Designing a minibinder against an Actinomycetes fibronectin type III-like protein

The target is a fibronectin type III-like domain-containing protein from Actinomycetes.

Target sequence: MTIDYNEGAEVGYRWFAKTGAKPMYAFGHGLSYTTFAYDNLQVEGGDTISATFTVTNTGQRAGADVPQLYLTDAAGEERMRLLGFERVELEPGESRSVSLTADPRLIGRFDGQAGRWRITEGTYSVALGKAADALELTAETTLPEAIFGR

Starting binder sequence: QSVREMIEEARERARENPDEDIEDVAADVYDRAMRKLLHDPNAKEEREEFYELLDEFAEEIAEERRRNQ

A model of the two together, with the target as the first chain:
């Protein structure tokens, strides 16, 4: 069987899987620029999920970071869904408070029969990190049942 | 590819596959759009547009399916 590895000029996921190498453009920036730390993740429920946290440039150079908040469990159902992200540019040693509010359609599911979005009552878990495979902080909140849409 | 084009593809997929759960189509197009938008720090307006397009897509397909029962 000719497998995904026989293409000459592959880019993206197939090329990286074929070689096992981390993509240079995806990882080189961290070592040659600066480092960031996350702290104080606080999450609140309500109509949706809102998060606040602190980003600090812990390195010696100015740089930008893109903290990402993921939904990892939705009322007992495992999930991996990006809820939001923010680009921050920080000077060395600078800290900044960041707030993310998820669009509630991302929290719930679309009910095709009803033609509406639904959030199931329960506990919702989120994780904050630099990428989907680099999650650093976790938090939970509870949400009431909600039905919304046109 | 723009998020509008991604939504149009999702609409076509949903119409060609009337038994496919709209939520599954929405989730796939969402994942694709977010991968695009995550790498473009200046795509804030396009991200906000995408949420509205996603909602319009889901409700439109649901309404069409009810009319075609």

All structures and binding outcomes here come from prediction, not from measurement.

The baseline is the best binder so far, initially the starting sequence. What does R15L/I22L do to it, given that binder R15 has no lasting contact with the target and I22 rests against target F110? The pair is expected to hurt greatly. L15 stays out of contact and L22 still meets F110, but the binder settles in a different position. The contacts do not explain the loss, and neither mutation is kept.

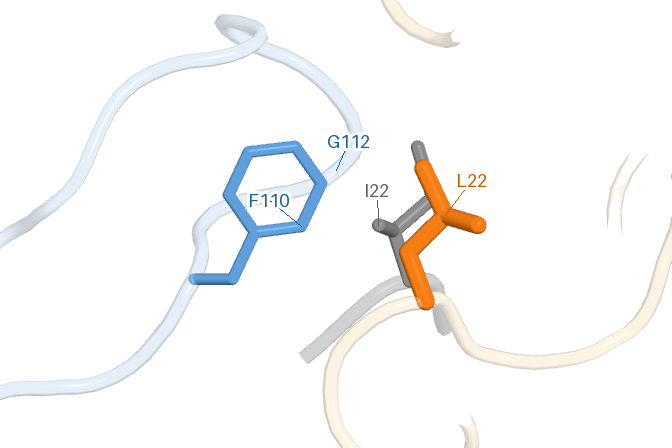
I22L near target F110 and G112, with the old side chain gray, the new one orange and target residues blue. Here and below, any dashes link polar atoms that lie close in one sampled model; some don't hold up in repeat predictions, and the text doesn't count them.

In trial 2, how does A27G/Y51F/A58L fare? Binder A27 grazes target R81, Y51 lies against target D103 and L106, and A58 meets F110. The trio is expected to hurt badly. G27 loses touch with the target, F51 keeps the tyrosine's partners, and L58 meets target W117 instead of F110 as the binder moves. The extra bulk at 58 may be hard to fit in this setting, though no mutation is tested alone.

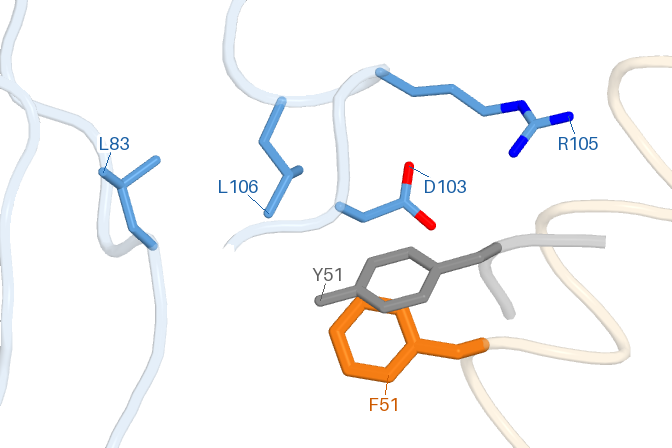
Y51F with target L83, D103, R105 and L106.

What follows from E23M/D24F/A58L in trial 3? Binder E23 forms a salt bridge with target R81, lies against R109 and F110, and hydrogen-bonds to the F110 backbone. D24 is free of the target, and A58 touches F110. The change is expected to hurt severely, and the binder can no longer be placed reliably. Methionine cannot form a salt bridge, so removing acids near the target's arginines is a plausible cause.

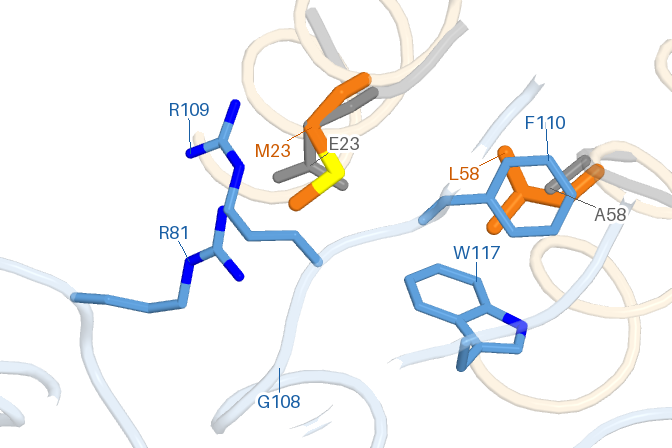
E23M and A58L laid onto the baseline pose, with target R81, R109, F110 and W117.

Trial 4 makes Y30W/A62P. Binder Y30 contacts target R81 and L106 and hydrogen-bonds to the L82 backbone, while A62 sits against F110. What is the result? These mutations are expected to hurt a great deal. W30 meets target L106 and W117, P62 only brushes G115, and the binder is displaced. Proline lacks the backbone NH that a helix needs and may distort the third helix, although the bulky tryptophan could also contribute.

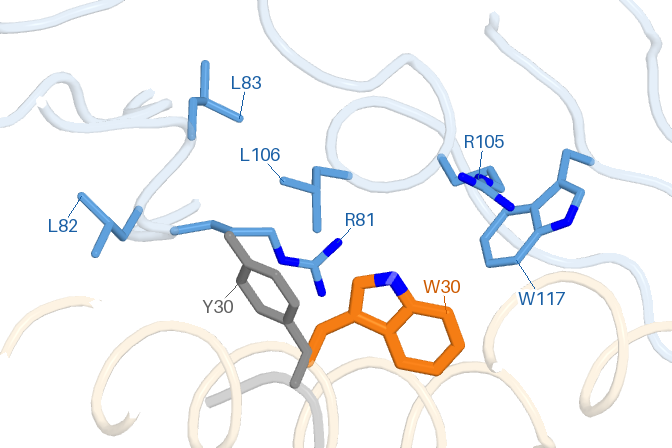
Y30W among target R81, L82, L83, R105, L106 and W117.

How does trial 5, A27D/R47Y, turn out? Binder A27 lightly touches target R81, and R47 lies against target F85 and hydrogen-bonds to its backbone. The pair is expected to hurt sharply. Y47 keeps the F85 contact without the hydrogen bond. D27 forms a salt bridge with R81, but the binder moves, and its E23 trades R81 for R109 and loses its bond to the F110 backbone. The new salt bridge may come at the cost of a better overall fit.

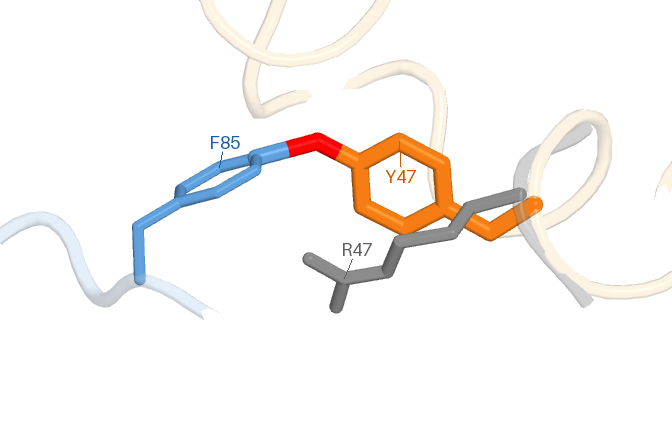
R47Y beside target F85.

What about L37V/R47F/D55E in trial 6? Binder L37 skims target F85, and R47 contacts that residue's ring and backbone. D55 lies against target R105, forms a salt bridge with it and hydrogen-bonds to W117. The set is expected to hurt greatly. V37 sits more firmly against F85, F47 leaves the interface, and E55 keeps the salt bridge but loses the bond to W117. Aspartate's shorter reach may be what lets it serve both partners.

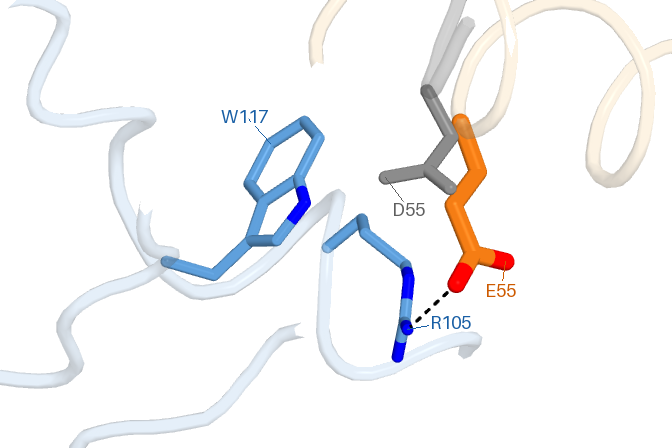
D55E with target R105 and W117.

Trial 7 is E23Q/L38F, changing the binder acid paired with target R81 and a leucine that rests against target Q68 and F85. What happens? This is expected to hurt badly. Q23 keeps the F110 backbone bond but cannot form a salt bridge. F38 reaches target F27 and V66 as well as the leucine's partners, and the binder shifts. The lost charge or the larger side chain could be responsible, and the broader contact does not compensate.

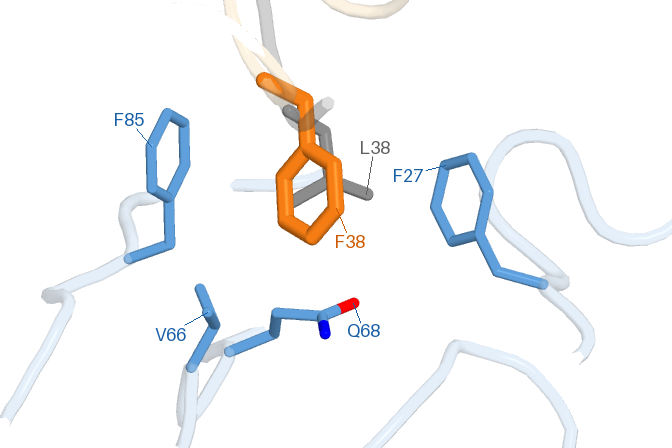
L38F among target F27, V66, Q68 and F85.

What comes of L38Y/L54M/A62D in trial 8, where binder L38 touches target Q68 and F85, L54 touches W117 and A62 touches F110? The combination is expected to hurt severely, leaving no trustworthy model of the complex. A charged aspartate beside the F110 ring is a likely liability. A second setback involving an aromatic at 38 also casts suspicion on bulk there, without isolating it.

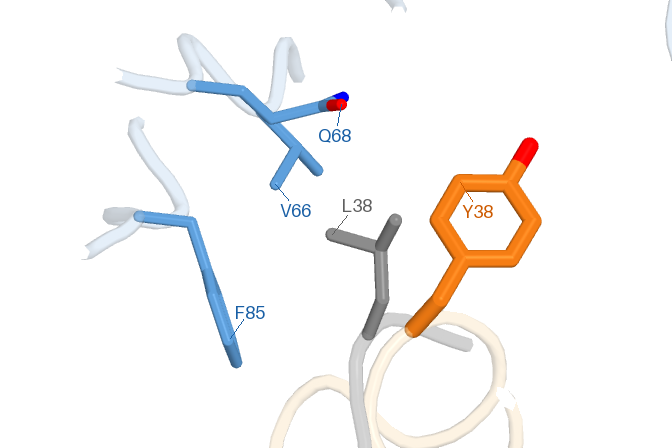
L38Y laid onto the baseline pose, with target V66, Q68 and F85.

In trial 9, what does E23D/A27G do? Both binder residues meet target R81, E23 through a salt bridge and A27 only lightly, and E23 also engages R109 and F110. The pair is expected to help and becomes the baseline. D23 forms a salt bridge with R109 and keeps the F110 backbone bond, while G27 still grazes R81. Binder D31 takes over the R81 salt bridge, and M34 gains contact with target F85. The two smaller residues may let each arginine find its own acid, though the credit cannot be divided.

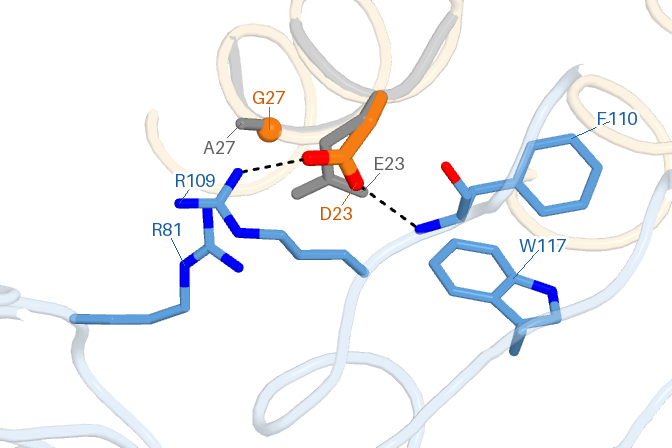
E23D and A27G with target R81, R109, F110 and W117.

Does V29A/D40A matter in trial 10, when neither binder residue keeps contact with the target? It is expected to make little difference and is not carried forward. Both alanines remain off the interface. Binder R47 loses its hydrogen bond to the target F85 backbone, which suggests that this bond is dispensable.

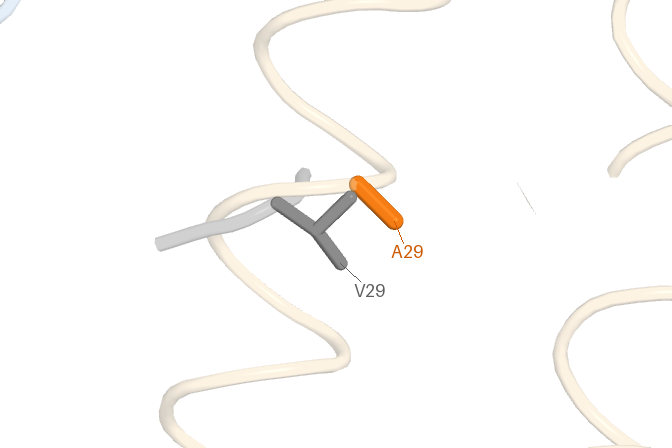
V29A, with no target residue close enough to be drawn.

How does R35A/R47Q/Y51F compare in trial 11? Binder R35 has no regular partner on the target, R47 contacts F85, and Y51 lies against D103 and L106. Binding is expected to stay about the same, so the baseline stands. A35 makes no contact, Q47 just brushes F85, and F51 keeps both partners. The ring at 51 appears to matter more than its hydroxyl.

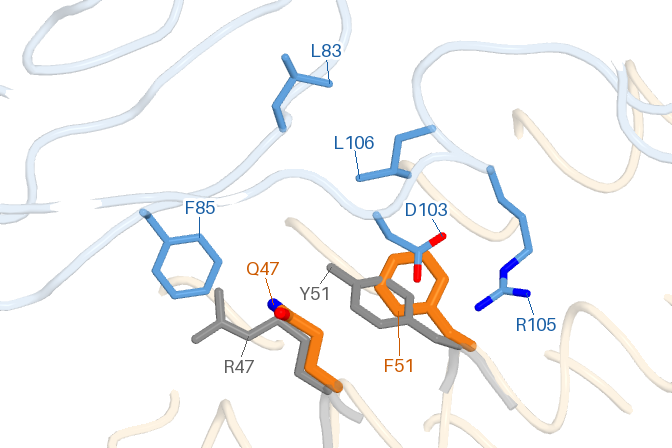
Y51F and R47Q with target L83, F85, D103, R105 and L106.

Trial 12 is E48R/Y51F, reversing a binder charge outside the interface and again altering the ring against target D103 and L106. What is the effect? It is expected to be roughly neutral, and the pair is set aside. R48 finds no partner, and F51 sits as the tyrosine did. The salt bridge from binder D31 to target R81 disappears, so that link alone is probably not decisive.

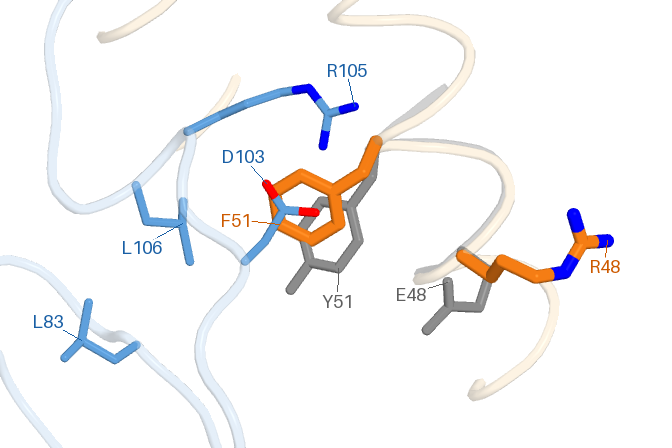
Y51F and E48R, with target L83, D103, R105 and L106.

What does R47Q/D55A/A58V bring in trial 13? Binder R47 meets target F85, D55 bonds with R105 and W117, and A58 touches F110. The trio is expected to hurt greatly. Q47 and V58 still meet F85 and F110, but A55 touches R105 with no salt bridge or bond to W117. The binder shifts, separating I22 from target F110 and costing D23 its F110 backbone bond. Since R47Q was tolerated in trial 11, the likelier causes are the missing acid and valine, whose branched shape suits helices poorly.

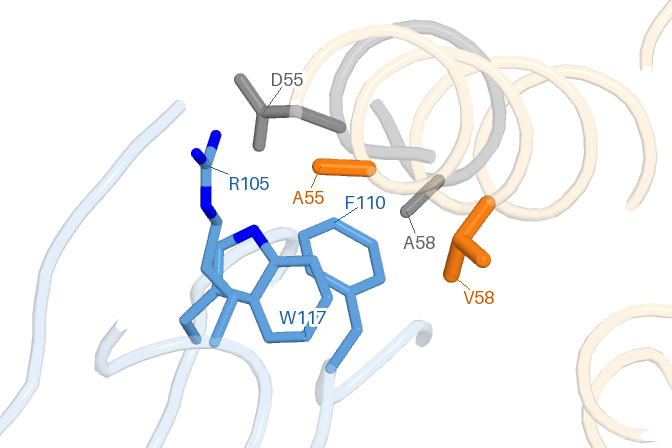
D55A and A58V with target R105, F110 and W117.

In trial 14, how does Y30M/H39F/E48R fare? Binder Y30 touches target R81 and L106 and bonds to the L82 backbone, while H39 and E48 stand clear of the target. The set is expected to help, and all three mutations join the baseline. M30 gives up the hydrogen bond and nestles against target R105, L106 and W117. Binder M34 gains target L83 and L106, and Y51 gains R105. Flexible methionine may fill this largely nonpolar patch better than a rigid ring. F39 and R48 make no lasting contact, but an indirect contribution remains possible.

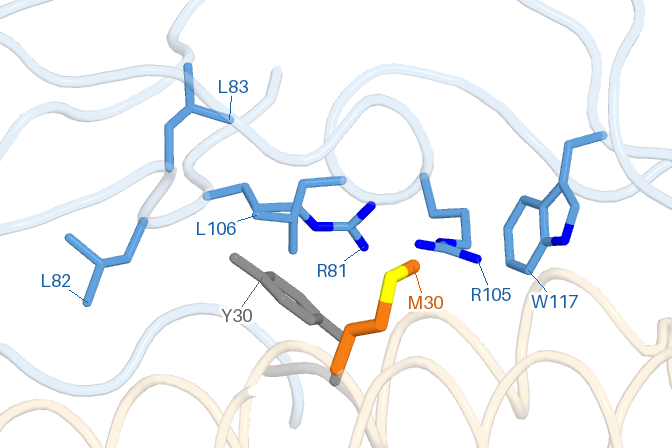
Y30M among target R81, L82, L83, R105, L106 and W117.

What is the outcome of Y51F/A58L in trial 15, with binder Y51 now against target D103, R105 and L106, and A58 against F110? The pair is expected to help and is carried forward. F51 keeps the same partners, while L58 spans target F110 and W117. Binder A43 gains contact with target F85 as M34 and R47 lose their close contact with it. Y51F seemed neutral in trials 11 and 12, so leucine's reach across both rings is the likelier benefit. The baseline now holds every mutation from trial 2, which suggests that their value depends on neighbors such as binder D23 and M30.

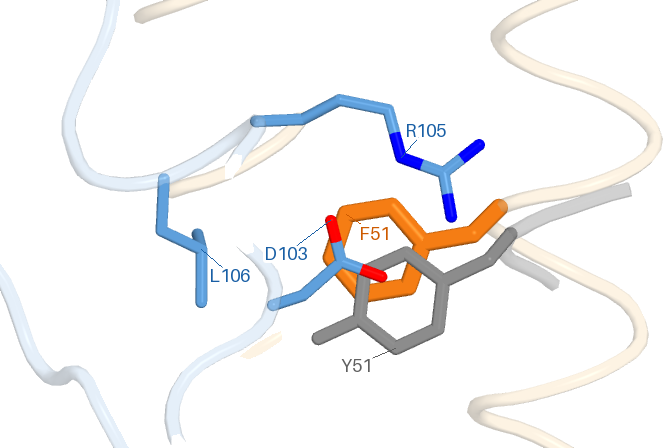
Y51F with target D103, R105 and L106.

Trial 16 makes K44N/A62I, where binder K44 is out of contact and A62 touches target F110. Does anything change? Binding is expected to remain much the same, and the baseline is retained. N44 stays clear of the target, and I62 touches G112 as well as F110. There seems to be room for a larger nonpolar residue here, but little reward.

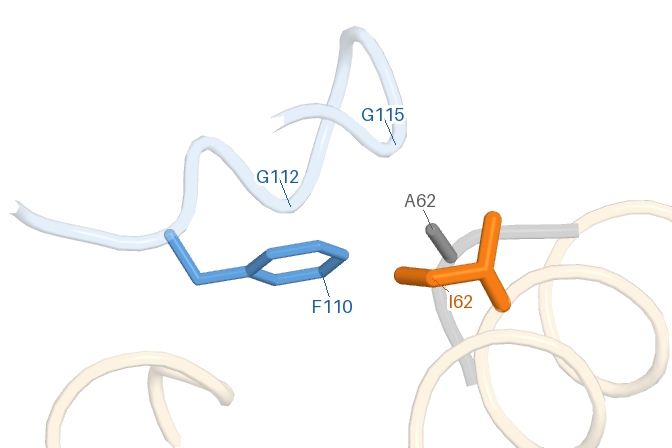
A62I with target F110, G112 and G115.

What of V29A/R47Q in trial 17, with binder V29 off the interface and R47 now only skimming target F85? The pair is expected to have little effect and is not kept. A29 makes no contact, and Q47 lightly touches target D103. Neither position appears to contribute much to binding in this baseline.

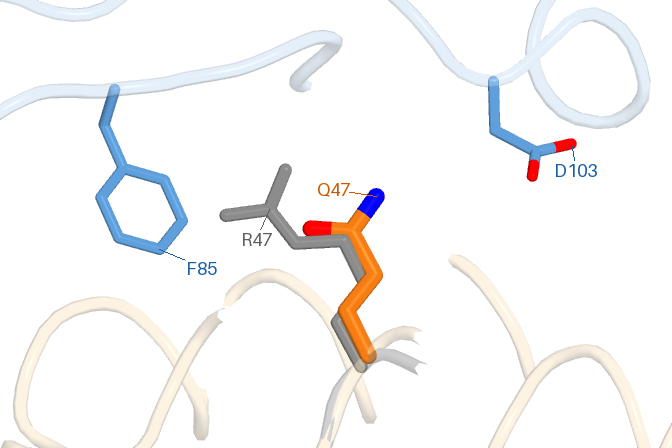
R47Q with target F85 and D103.

How does A43L/L54F do in trial 18, given that binder A43 rests against target F85 and L54 against W117? The pair is expected to hurt, though less than the earlier setbacks, and is dropped. L43 loses the F85 contact, while F54 meets W117 with no added partner. Either site may be too snug for a larger side chain.

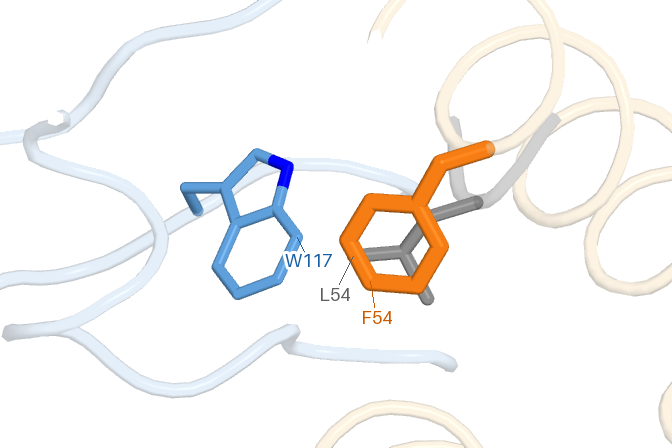
L54F beside target W117.

The best design overall is the baseline from trial 15, carrying E23D/A27G/Y30M/H39F/E48R/Y51F/A58L. It is predicted to bind far better than the starting design, with a confidently modelled interface.

Final binder sequence: QSVREMIEEARERARENPDEDIDDVAGDVMDRAMRKLLFDPNAKEERREFFELLDEFLEEIAEERRRNQ

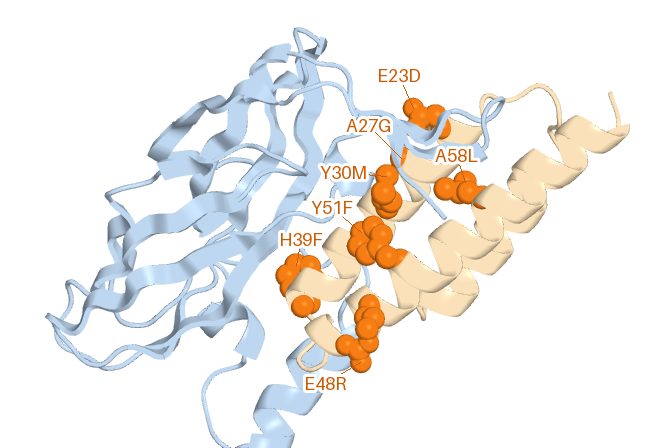
The whole final complex, with the target pale blue, the binder pale orange and side chains that differ from the start as orange spheres.

The predictions favor a binder that covers the target's nonpolar patches and places short acids beside its arginines. Binder I22, L54, L58 and A62 cover target F110 and W117, and M30 reaches both W117 and L106. Binder M34 lies against target L82 and L106, and F51 presents a ring to D103, R105 and L106, with no apparent need for a hydroxyl. Around target F85, the favored binder residues are the aliphatic L37, L38 and A43.

Aspartate is favored at binder 23, where it pairs with target R109 and bonds to the F110 backbone, with a small glycine nearby at 27. It is also favored at binder 55, where it links target R105 and W117. The salt bridge from binder D31 to target R81 looks less essential, and binder positions 29, 35, 40, 44 and 48 appear tolerant, as does glutamine at 47.

The predictions argue against neutral residues at binder 23 or 55, glutamate at 55, aspartate at 27, tryptophan at 30, aromatics at 38 or 47, proline or aspartate at 62, and enlarging 43 and 54 together. Each was tried alongside other mutations, so these are cautions, and a mutation that accompanies a loss in one setting may still be favored once its neighbors change.